The binder covers a mixed surface on alanine acetyl transferase from Loigolactobacillus: a hydrophobic patch on the strands, several polar loops and two helix-borne arginines. Binding outcomes here, like the structures, are computational estimates and have not been measured.

Target sequence: MQTQAFARVLLPHYELRFLNTVPAKGVYALRHDTTIAAATGRSTDYDLTATMQYISRMLTGTQRGNYLMWGIMDRQTDEFYGLIQLWHFQKQTAEVGYEILSQWQRHGIMQEVLPQVAQLAFEQLDIKRLYAVTGEANLPSRRLLEKVGFQLDSNYHEKLYTFQQTELALVRYQLDAKK

Starting minibinder, 94 residues: MELSDERKIEAARRLRKKFDDFLAETGIRDVGLVRYVKSFLRRLIEDPEEVSTDELADEVMYFIDAIAKQVPDSPDLAELVREAREIVDEAVGN

The predicted pose of the binder on its target:
């Protein structure tokens, strides 16, 4: 996949940018937040150095065509809101993942951004089906996905063991390209 | 030197076995990392021609370091690390 064409994506109120043009301290605030990390099932970045390594890695993977990783920026103020990515490219399917800073959650950001990223995937990346995977208990993410038209994939069953035998149950949503 | 597709697939299958053992015996909280590793190994098995030997070495070193920073030492982690290092050594021509 030739990814440089997607380095900047203009939306009505936001701009998606590859991470080389996104403030590293914003990404750190997101990745250091323990509540966000727990909700998405990942570890936190302890310090800015860990985040800089993450940014470098995401840029390399994007250049290789393994995924597209964007920061979500305010189009007028240049404020950083969060991250959204397309990954797990396989045939004509992909997966979307996203995180929003705690103070910006429930402000309608993903309600605009997510449908636009899905449209980009269907129209410009030849994707026919887009998946989203989240924790079964992540009700805010599940409500958002349903609100923007994703449907629960009742045939999906994946459990991941966590440290000390606690399981994280995952659910998968899907959205099909129209036409 | 570029590894053959067969050697890449063999490496991926060996890593997957050790990774599955590690997940069963020790586990890790980082669901994102687990899914990333599984996705990479699936790509390597299904489409080895799309993963260069350099990318293979880079990815294996990355996820071993990331895992080792998040969990305590254990016999299954040590086996996973040993397997990964052997694969990286082959990839860089040692």
């Amino acid at each position: 996949m030739q990814t440089q064409a997607f380095a900047r994506v203009l939306l009505p109120h936001y701009e998606l940018r590859f991470l080389n043009t996104v403030p590293a301290k914003g990404v750190y605030a997101l990745r250091h937040d323990t509540t966000i990390a727990a909700a998405t099932g990942r570890s936190t970045d302890y310090d800015l150095t860990a985040t800089m390594q993450y940014i470098s890695r995401m840029l390399t993977g994007t250049q290789r065509g393994n995924y597209l990783m964007w920061g979500i920026m305010d189009r007028q103020t240049d404020e950083f809101y969060g991250l959204i990515q397309l990954w797990h490219f396989q045939k004509q399917t992909a997966e979307v993942g996203y995180e929003i800073l705690s103070q910006w959650q429930r402000h309608g950001i993903m309600q605009e951004v997510l449908p636009q990223v899905a449209q980009l995937a269907f129209e410009q990346l030849d994707i026919k089906r887009l998946y989203a995977v989240t924790g079964e208990a992540n009700l805010p993410s599940r409500r958002l996905l349903e609100k923007v038209g994703f449907q629960l994939d009742s045939n999906y069953h994946e459990k991941l063991y966590t440290f000390q035998q606690t399981e994280l149950a995952l659910v998968r949503y899907q959205l099909d390209a129209k036409k | 030197m570029e590894l053959s597709d067969e050697r890449k697939i063999e490496a991926a299958r060996r890593l997957r076995k050790k990774f599955d053992d590690f997940l069963a015996e020790t586990g890790i909280r980082d669901v994102g990392l687990v899914r990333y590793v599984k996705s990479f190994l699936r790509r390597l098995i299904e489409d080895p021609e799309e993963v260069s030997t350099d990318e293979l070495a880079d990815e294996v070193m990355y996820f071993i370091d990331a895992i080792a920073k998040q969990v305590p030492d254990s016999p299954d982690l040590a086996e996973l690390v040993r397997e990964a290092r052997e694969i990286v050594d082959e990839a860089v021509g040692n």

From the binder's second helix, Val31 nestles against target Leu160, Leu168 and Leu170, while Arg35 pairs with target Glu95. Acidic residues on its third helix face target Arg57 and Arg64. Each variant changes the running best, the binder with the best predicted binding so far.

## Variant 1: Gln70Glu

Q: Does Gln70Glu do anything to binding at all?

A: Not really; it is predicted to be neutral. Binder residue 70, in the third helix, hydrogen-bonds to target Ser43 as either amide or acid, so the added charge seems unimportant. The starting design stays.

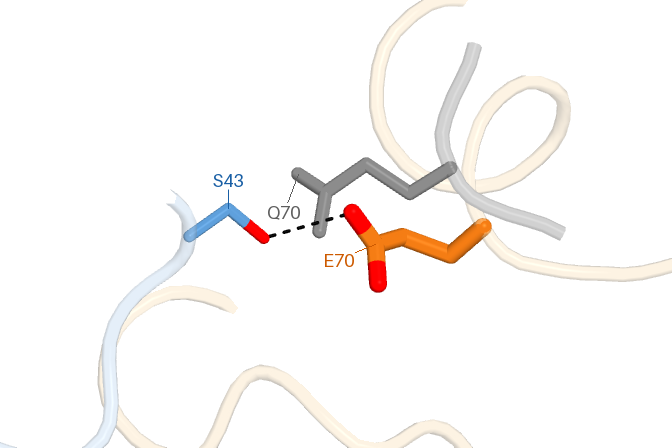
Gln70Glu beside target Ser43, with the old side chain gray, the new one orange and target residues blue. Only one of the repeated predictions is pictured each time, with dashes for its possible hydrogen bonds; the text goes by what most predictions agree on, which may be fewer bonds.

## Variant 2: Arg42Tyr and Ala84Gly

Q: Is Arg42Tyr with Ala84Gly a gain-of-affinity pair?

A: Yes, predicted affinity improves. In the binder's second helix, Arg42 hydrogen-bonds to target Gln90; tyrosine rests against it instead, and binder Glu46 also loses its bond there. Position 84, in the fourth helix, has no lasting target contact either way. The ring's fit is the likelier cause, though neither change is isolated. Both carry forward.

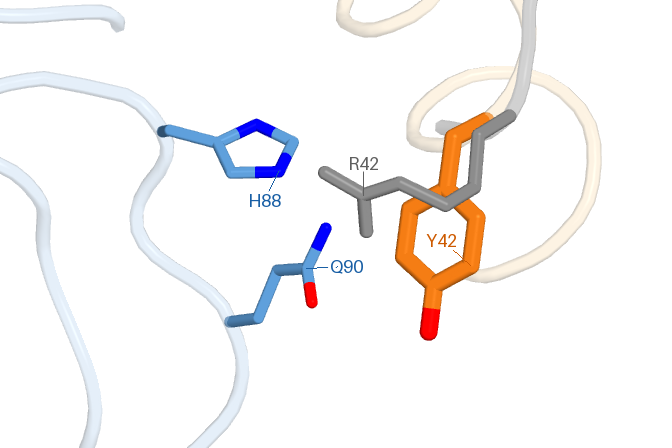
Arg42Tyr beside target His88 and Gln90.

## Variant 3: Leu23Phe and Tyr42Gln

Q: Is this binder improved by Leu23Phe and Tyr42Gln?

A: It appears not; modelled binding worsens sharply. In the binder's first helix, Leu23 leans on target Tyr161, a contact phenylalanine loses. Binder Gln42 only grazes target Gln90, where the ring lay snugly. Both losses may contribute, and neither change is kept.

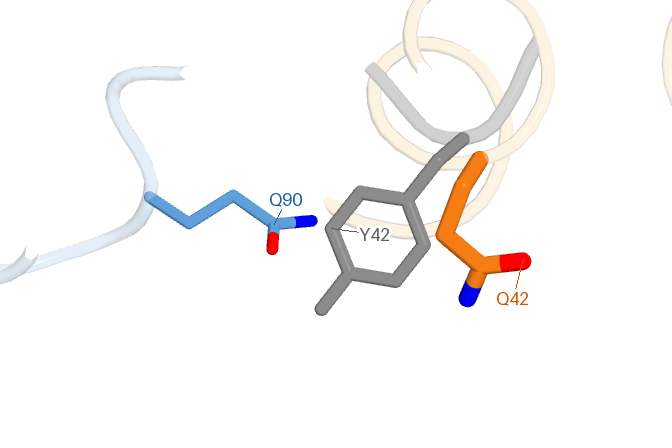
Tyr42Gln beside target Gln90.

## Variant 4: Ser39Phe and Asp47Ser

Q: Do Ser39Phe and Asp47Ser give better affinity than the running best has?

A: Yes, better predicted affinity. Binder Ser39, in the second helix, touches target Trp87 and His88 and hydrogen-bonds to the histidine. Phenylalanine keeps only the His88 packing, but its broad ring may outweigh the lost bond. Binder loop position 47 makes no stable target contact before or after. The changes carry forward together.

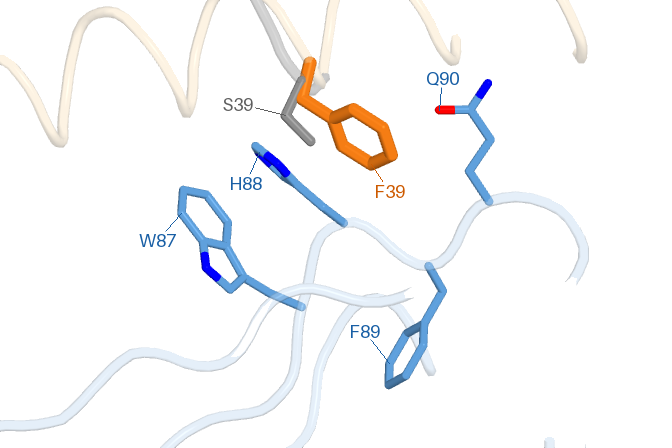
Ser39Phe with target Trp87, His88, Phe89 and Gln90.

## Variant 5: Gly32Gln

Q: True or false: with Gly32Gln, the binder no longer binds as well as the running best.

A: False; it is predicted to bind better now. Near the start of the binder's second helix, residue 32 keeps its backbone hydrogen bond with target Gly41. The new side chain bonds to the backbone of target Thr40 and lies along target Arg42, probably securing this loop. Binder Tyr36 also gains a hydrogen bond to target Arg57. The change is kept.

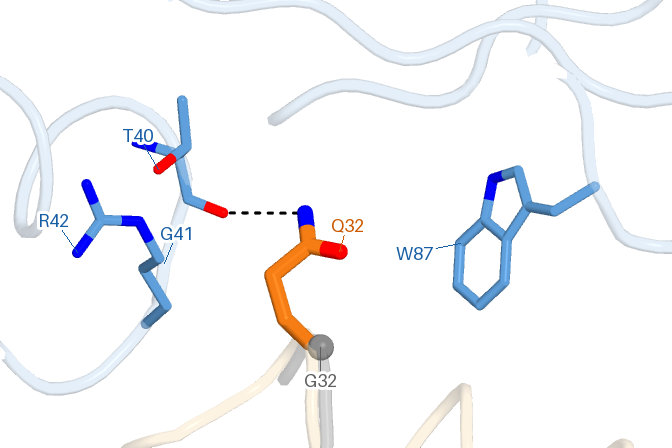
Gly32Gln with target Thr40, Gly41, Arg42 and Trp87.

## Variant 6: Ala12Gly and Tyr62Asp

Q: Do Ala12Gly and Tyr62Asp affect binding at all?

A: Yes, they weaken predicted binding. Binder position 12, in the first helix, has no steady partner on the target. In the third helix, Asp62 still meets target Arg57, as tyrosine does, but that arginine loses its hydrogen bond with binder Tyr36 and its salt bridge with binder Glu59. The ring may hold it in place for both. The pair is dropped.

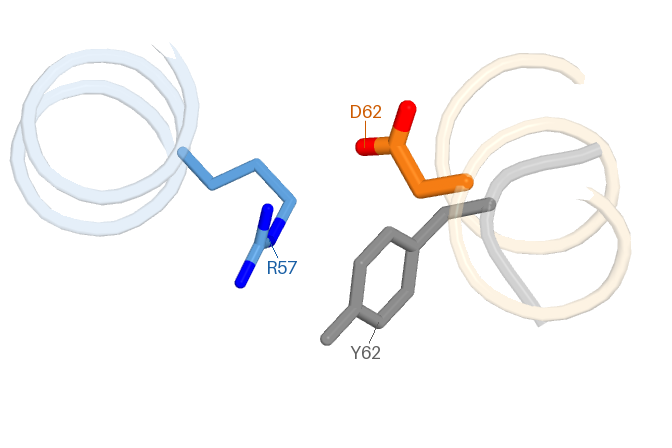
Tyr62Asp beside target Arg57.

## Variant 7: Gly27Pro and Tyr62Asp

Q: Is Gly27Pro with Tyr62Asp a gain-of-affinity pair?

A: No, it greatly reduces computed affinity. In the binder's loop, Gly27 only brushes target Thr162 and Phe163, whereas proline presses against Phe163. Binder Asp30 and Asp58 gain contact with target Ser43 and Arg64, respectively, but target Arg57 again loses both polar partners. Rigid proline may strain the loop and add to the cost. Neither change stays.

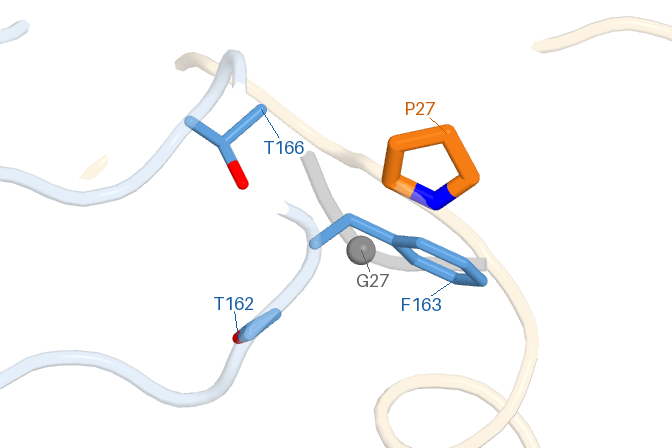
Gly27Pro with target Thr162, Phe163 and Thr166.

## Variant 8: Arg43Lys and Val92Leu

Q: Is this binder improved by Arg43Lys and Val92Leu?

A: It appears not; predicted binding is about the same. In the binder's second helix, lysine turns a glancing contact with target Asn66 into a hydrogen bond, apparently of little net value. Position 92, in the fourth helix, forms no regular target contact. The running best stands.

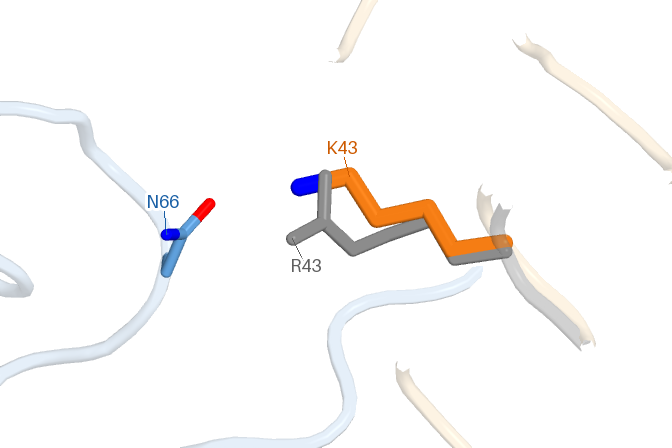
Arg43Lys beside target Asn66.

## Variant 9: Gln32Ile and Phe39Asp

Q: Do Gln32Ile and Phe39Asp give better affinity than the running best has?

A: No, poorer expected affinity. Binder Ile32 fits against target Thr40 and Arg42 and retains the backbone bond, but its side chain cannot hydrogen-bond. Binder Asp39 touches target Trp87 and bonds to target His88, yet lacks a ring. Binder Arg43 settles against target Asn66, while binder Tyr42 loses the hydrogen bond it makes to target Gln90 in the running best. The losses seem to dominate, and both changes are discarded.

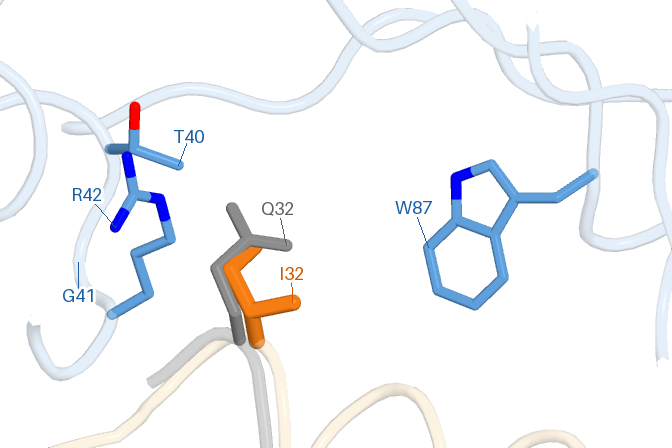
Gln32Ile with target Thr40, Gly41, Arg42 and Trp87.

## Variant 10: Asp30Ser and Tyr62Leu

Q: True or false: with Asp30Ser and Tyr62Leu, the binder no longer binds as well as the running best.

A: True, it is predicted to bind far less well. Binder loop residue Asp30 lies against target Arg42 and hydrogen-bonds to the backbone and side chain of target Ser43; the shorter, uncharged serine hardly reaches them. Binder Leu62 still touches target Arg57, but the arginine's links to binder Tyr36 and Glu59 vanish, suggesting that hydrophobic bulk cannot replace tyrosine. Neither change is kept.

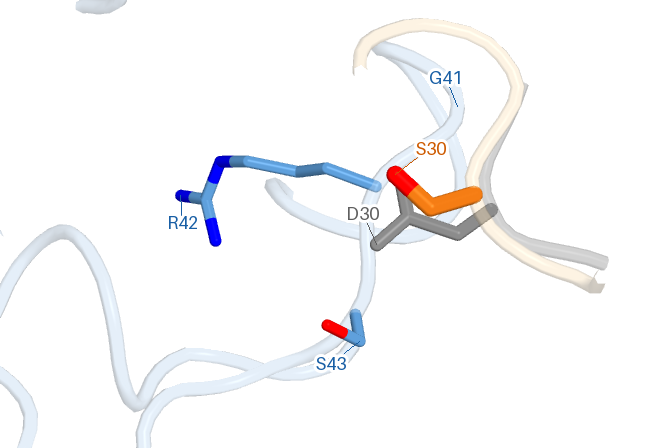
Asp30Ser with target Gly41, Arg42 and Ser43.

## Variant 11: Tyr62Asp

Q: Does Tyr62Asp alone do anything to binding?

A: Yes, it weakens modelled binding. An acid might seem a natural partner for target Arg57, but this one scarcely meets it, and binder Tyr36 and Glu59 again lose their bonds to it. This supports the idea that the flat ring positions the arginine. Tyrosine stays.

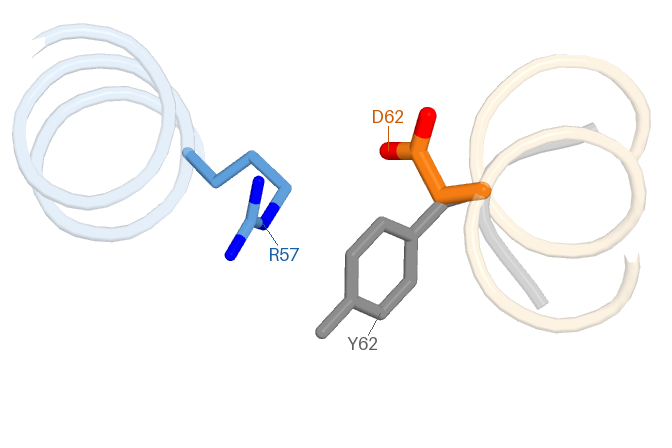
Tyr62Asp with target Arg57.

## Variant 12: Phe39Glu and Arg43Asp

Q: Is Phe39Glu with Arg43Asp a gain-of-affinity pair?

A: No, predicted affinity falls steeply. Binder Glu39 gives up the ring but touches target Trp87 and bonds to target His88. Binder residue 43 swaps faint contact with target Asn66 for faint contact with target Gln90. Although binder Gln32 gains a bond to target Thr40, binder Tyr36 leaves target Trp87 and binder Tyr42 loses its hydrogen bond. The two acids may unsettle the second helix's fit, and both are dropped.

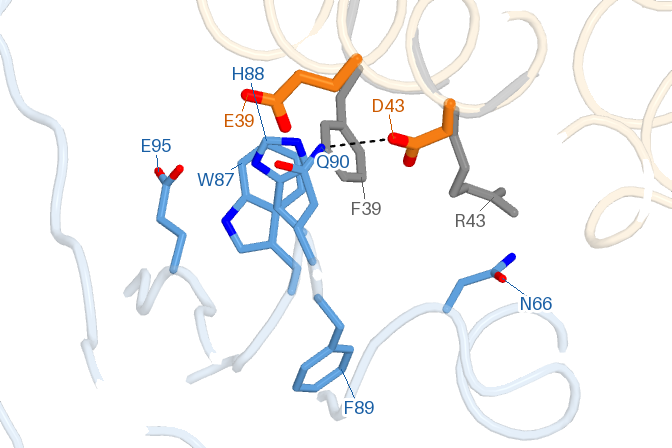
Phe39Glu and Arg43Asp with target Asn66, Trp87, His88 and Gln90.

## Variant 13: Tyr42Trp and Glu59Lys

Q: Is this binder improved by Tyr42Trp and Glu59Lys?

A: It appears not; computed binding is much worse. Binder Trp42 rests on target Gln90 without tyrosine's hydrogen bond. In the third helix, Lys59 forfeits the salt bridge to target Arg57 and brings positive charge near target Arg64. Target Arg57 now bonds to binder Tyr62 instead of Tyr36. Repulsion plausibly contributes, and the running best stands.

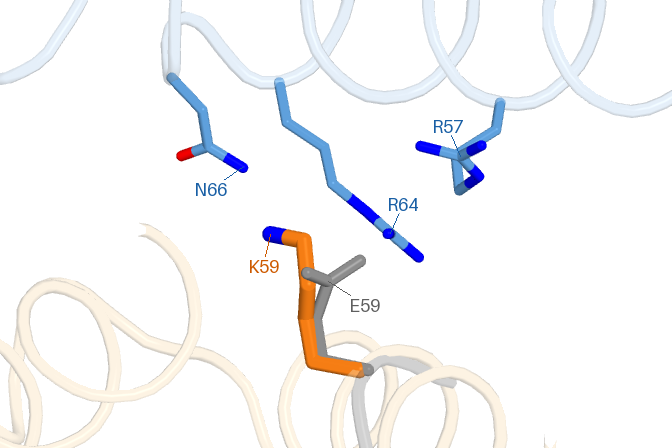
Glu59Lys with target Arg57, Arg64 and Asn66.

## Variant 14: Tyr62Asp and Gln70Glu

Q: Do Tyr62Asp and Gln70Glu give better affinity than the running best has?

A: No, poorer predicted affinity. Binder Glu70 preserves the bond to target Ser43, while binder Asp62 only skims target Arg57, which again loses both polar partners. The single changes in variants 1 and 11 point to Tyr62Asp as the cause. Neither change carries forward.

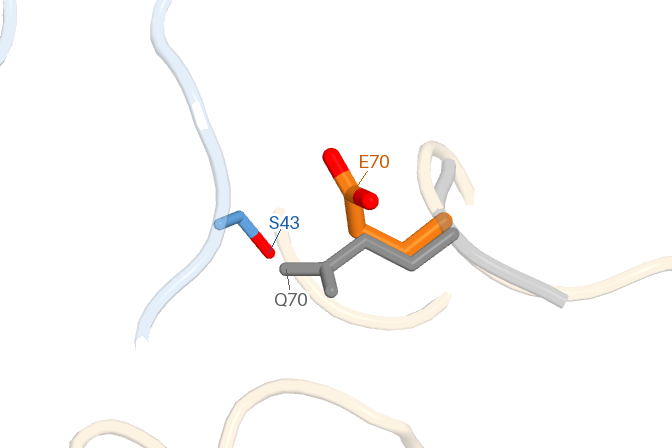
Gln70Glu with target Ser43.

## Variant 15: Gly27Tyr and Val34Tyr

Q: True or false: with Gly27Tyr and Val34Tyr, the binder no longer binds as well as the running best.

A: True, it is expected to bind much less well. Binder Tyr27 replaces glycine's light touch with packing against target Tyr161 and Thr162. In the second helix, Tyr34 keeps valine's contact with target Leu160 and adds a hydrogen bond to target Glu158. These contacts do not explain the decline. Both changes are discarded.

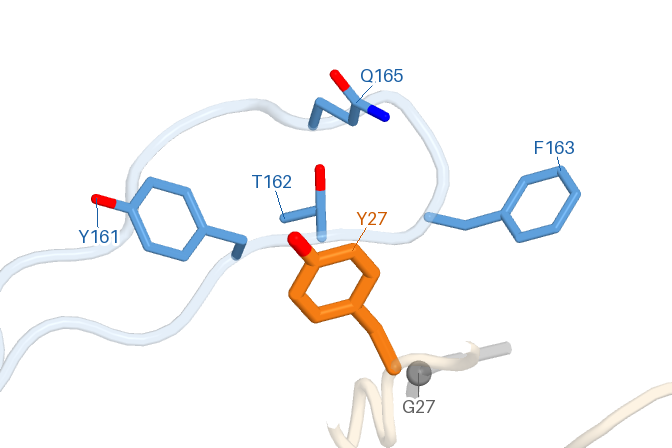
Gly27Tyr with target Tyr161, Thr162, Phe163 and Gln165.

## Variant 16: Tyr42Phe and Glu55Asp

Q: Do Tyr42Phe and Glu55Asp do anything to binding at all?

A: Yes, they are predicted to weaken it. Binder Phe42 still lies against target Gln90 but has no hydroxyl to bond with it. In the third helix, the shorter Asp55 stays against target Arg64 and gains a salt bridge there, but loses the hydrogen bond to target Asn66. Either missing bond could matter. The pair is dropped.

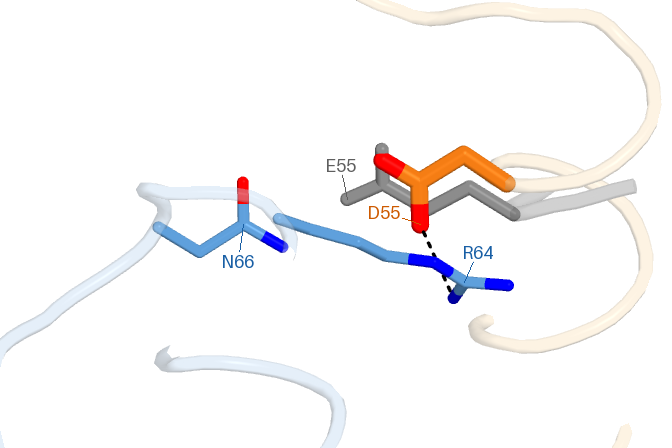
Glu55Asp beside target Arg64 and Asn66.

## Variant 17: Leu23Phe

Q: Is Leu23Phe alone a gain-of-affinity substitution?

A: No, it reduces modelled affinity. Leucine's marginal contact with target Tyr161 disappears, as does the bond from binder Tyr36 to target Arg57. The larger ring may act indirectly by shifting the binder's helices. Leucine stays.

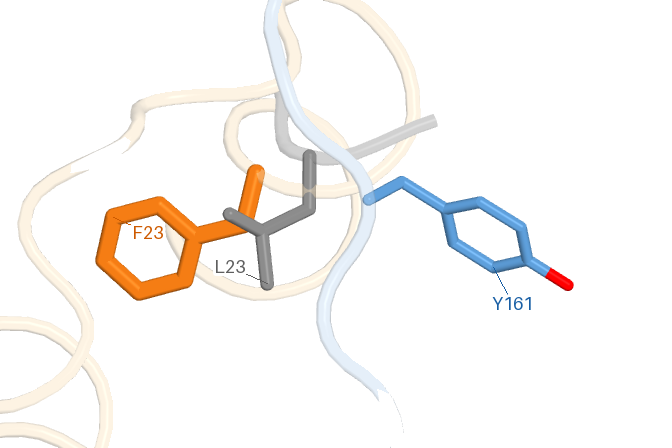
Leu23Phe with target Tyr161.

## Variant 18: Ile28Tyr and Asp30Leu

Q: Is this binder improved by Ile28Tyr and Asp30Leu?

A: It appears not; predicted binding worsens greatly. In the binder's loop, Ile28 hardly engages the target, whereas tyrosine sits against target Thr162 and Leu168. Binder Gln32 also gains a bond to target Thr40. However, binder Leu30 loses aspartate's hold on target Arg42 and Ser43 and merely grazes Gly41. As in variant 10, that loss is a likely but unisolated cause. Neither change is kept.

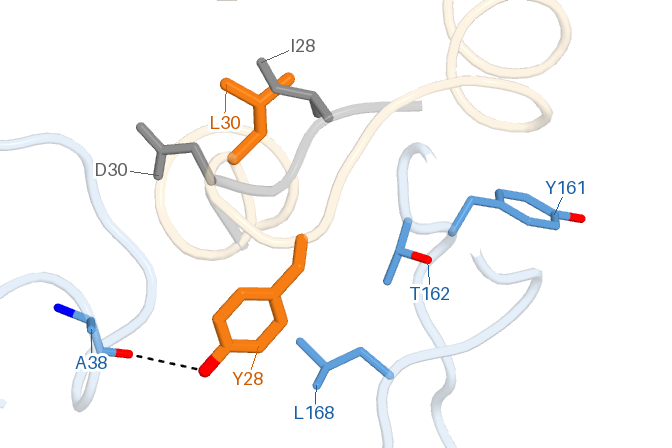
Ile28Tyr and Asp30Leu with target Ala38, Tyr161, Thr162 and Leu168, the old binder overlaid on the new pose.

## What the predictions favor

The best design is variant 5, carrying Gly32Gln, Ser39Phe, Arg42Tyr, Asp47Ser and Ala84Gly. It is predicted to bind far better than the start, and its interface is modelled with confidence.

Final sequence: MELSDERKIEAARRLRKKFDDFLAETGIRDVQLVRYVKFFLYRLIESPEEVSTDELADEVMYFIDAIAKQVPDSPDLAELVREGREIVDEAVGN

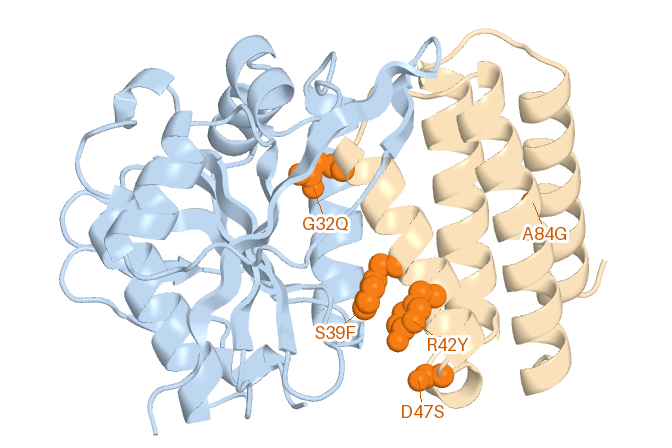
The final complex, with the target pale blue, the binder pale orange and side chains that differ from the start as orange spheres.

The predictions favor polar side chains against the target's Thr40 to Ser43 stretch: aspartate at binder position 30, glutamine at 32, and glutamine or glutamate at 70. Binder Val31 and Val34 cover the hydrophobic patch around target Leu160, and binder Arg35 pairs with target Glu95, though positions 31 and 35 are never varied. Aromatic rings appear to suit target His88 and Gln90, with phenylalanine at binder position 39 and tyrosine at 42, on the evidence of paired changes. Target Arg57 and Arg64 are well served by acids at binder positions 55, 58 and 59, together with Tyr36 and Tyr62.

The predictions disfavor replacing binder Tyr62 with aspartate or Leu23 with phenylalanine. Paired changes also argue against removing binder Asp30, and against acids at 39, lysine at 59, leucine at 62, and proline or tyrosine at 27. Above all, they favor preserving the hydrogen bonds and salt bridge around target Ser43 and Arg57 over simply adding contacts.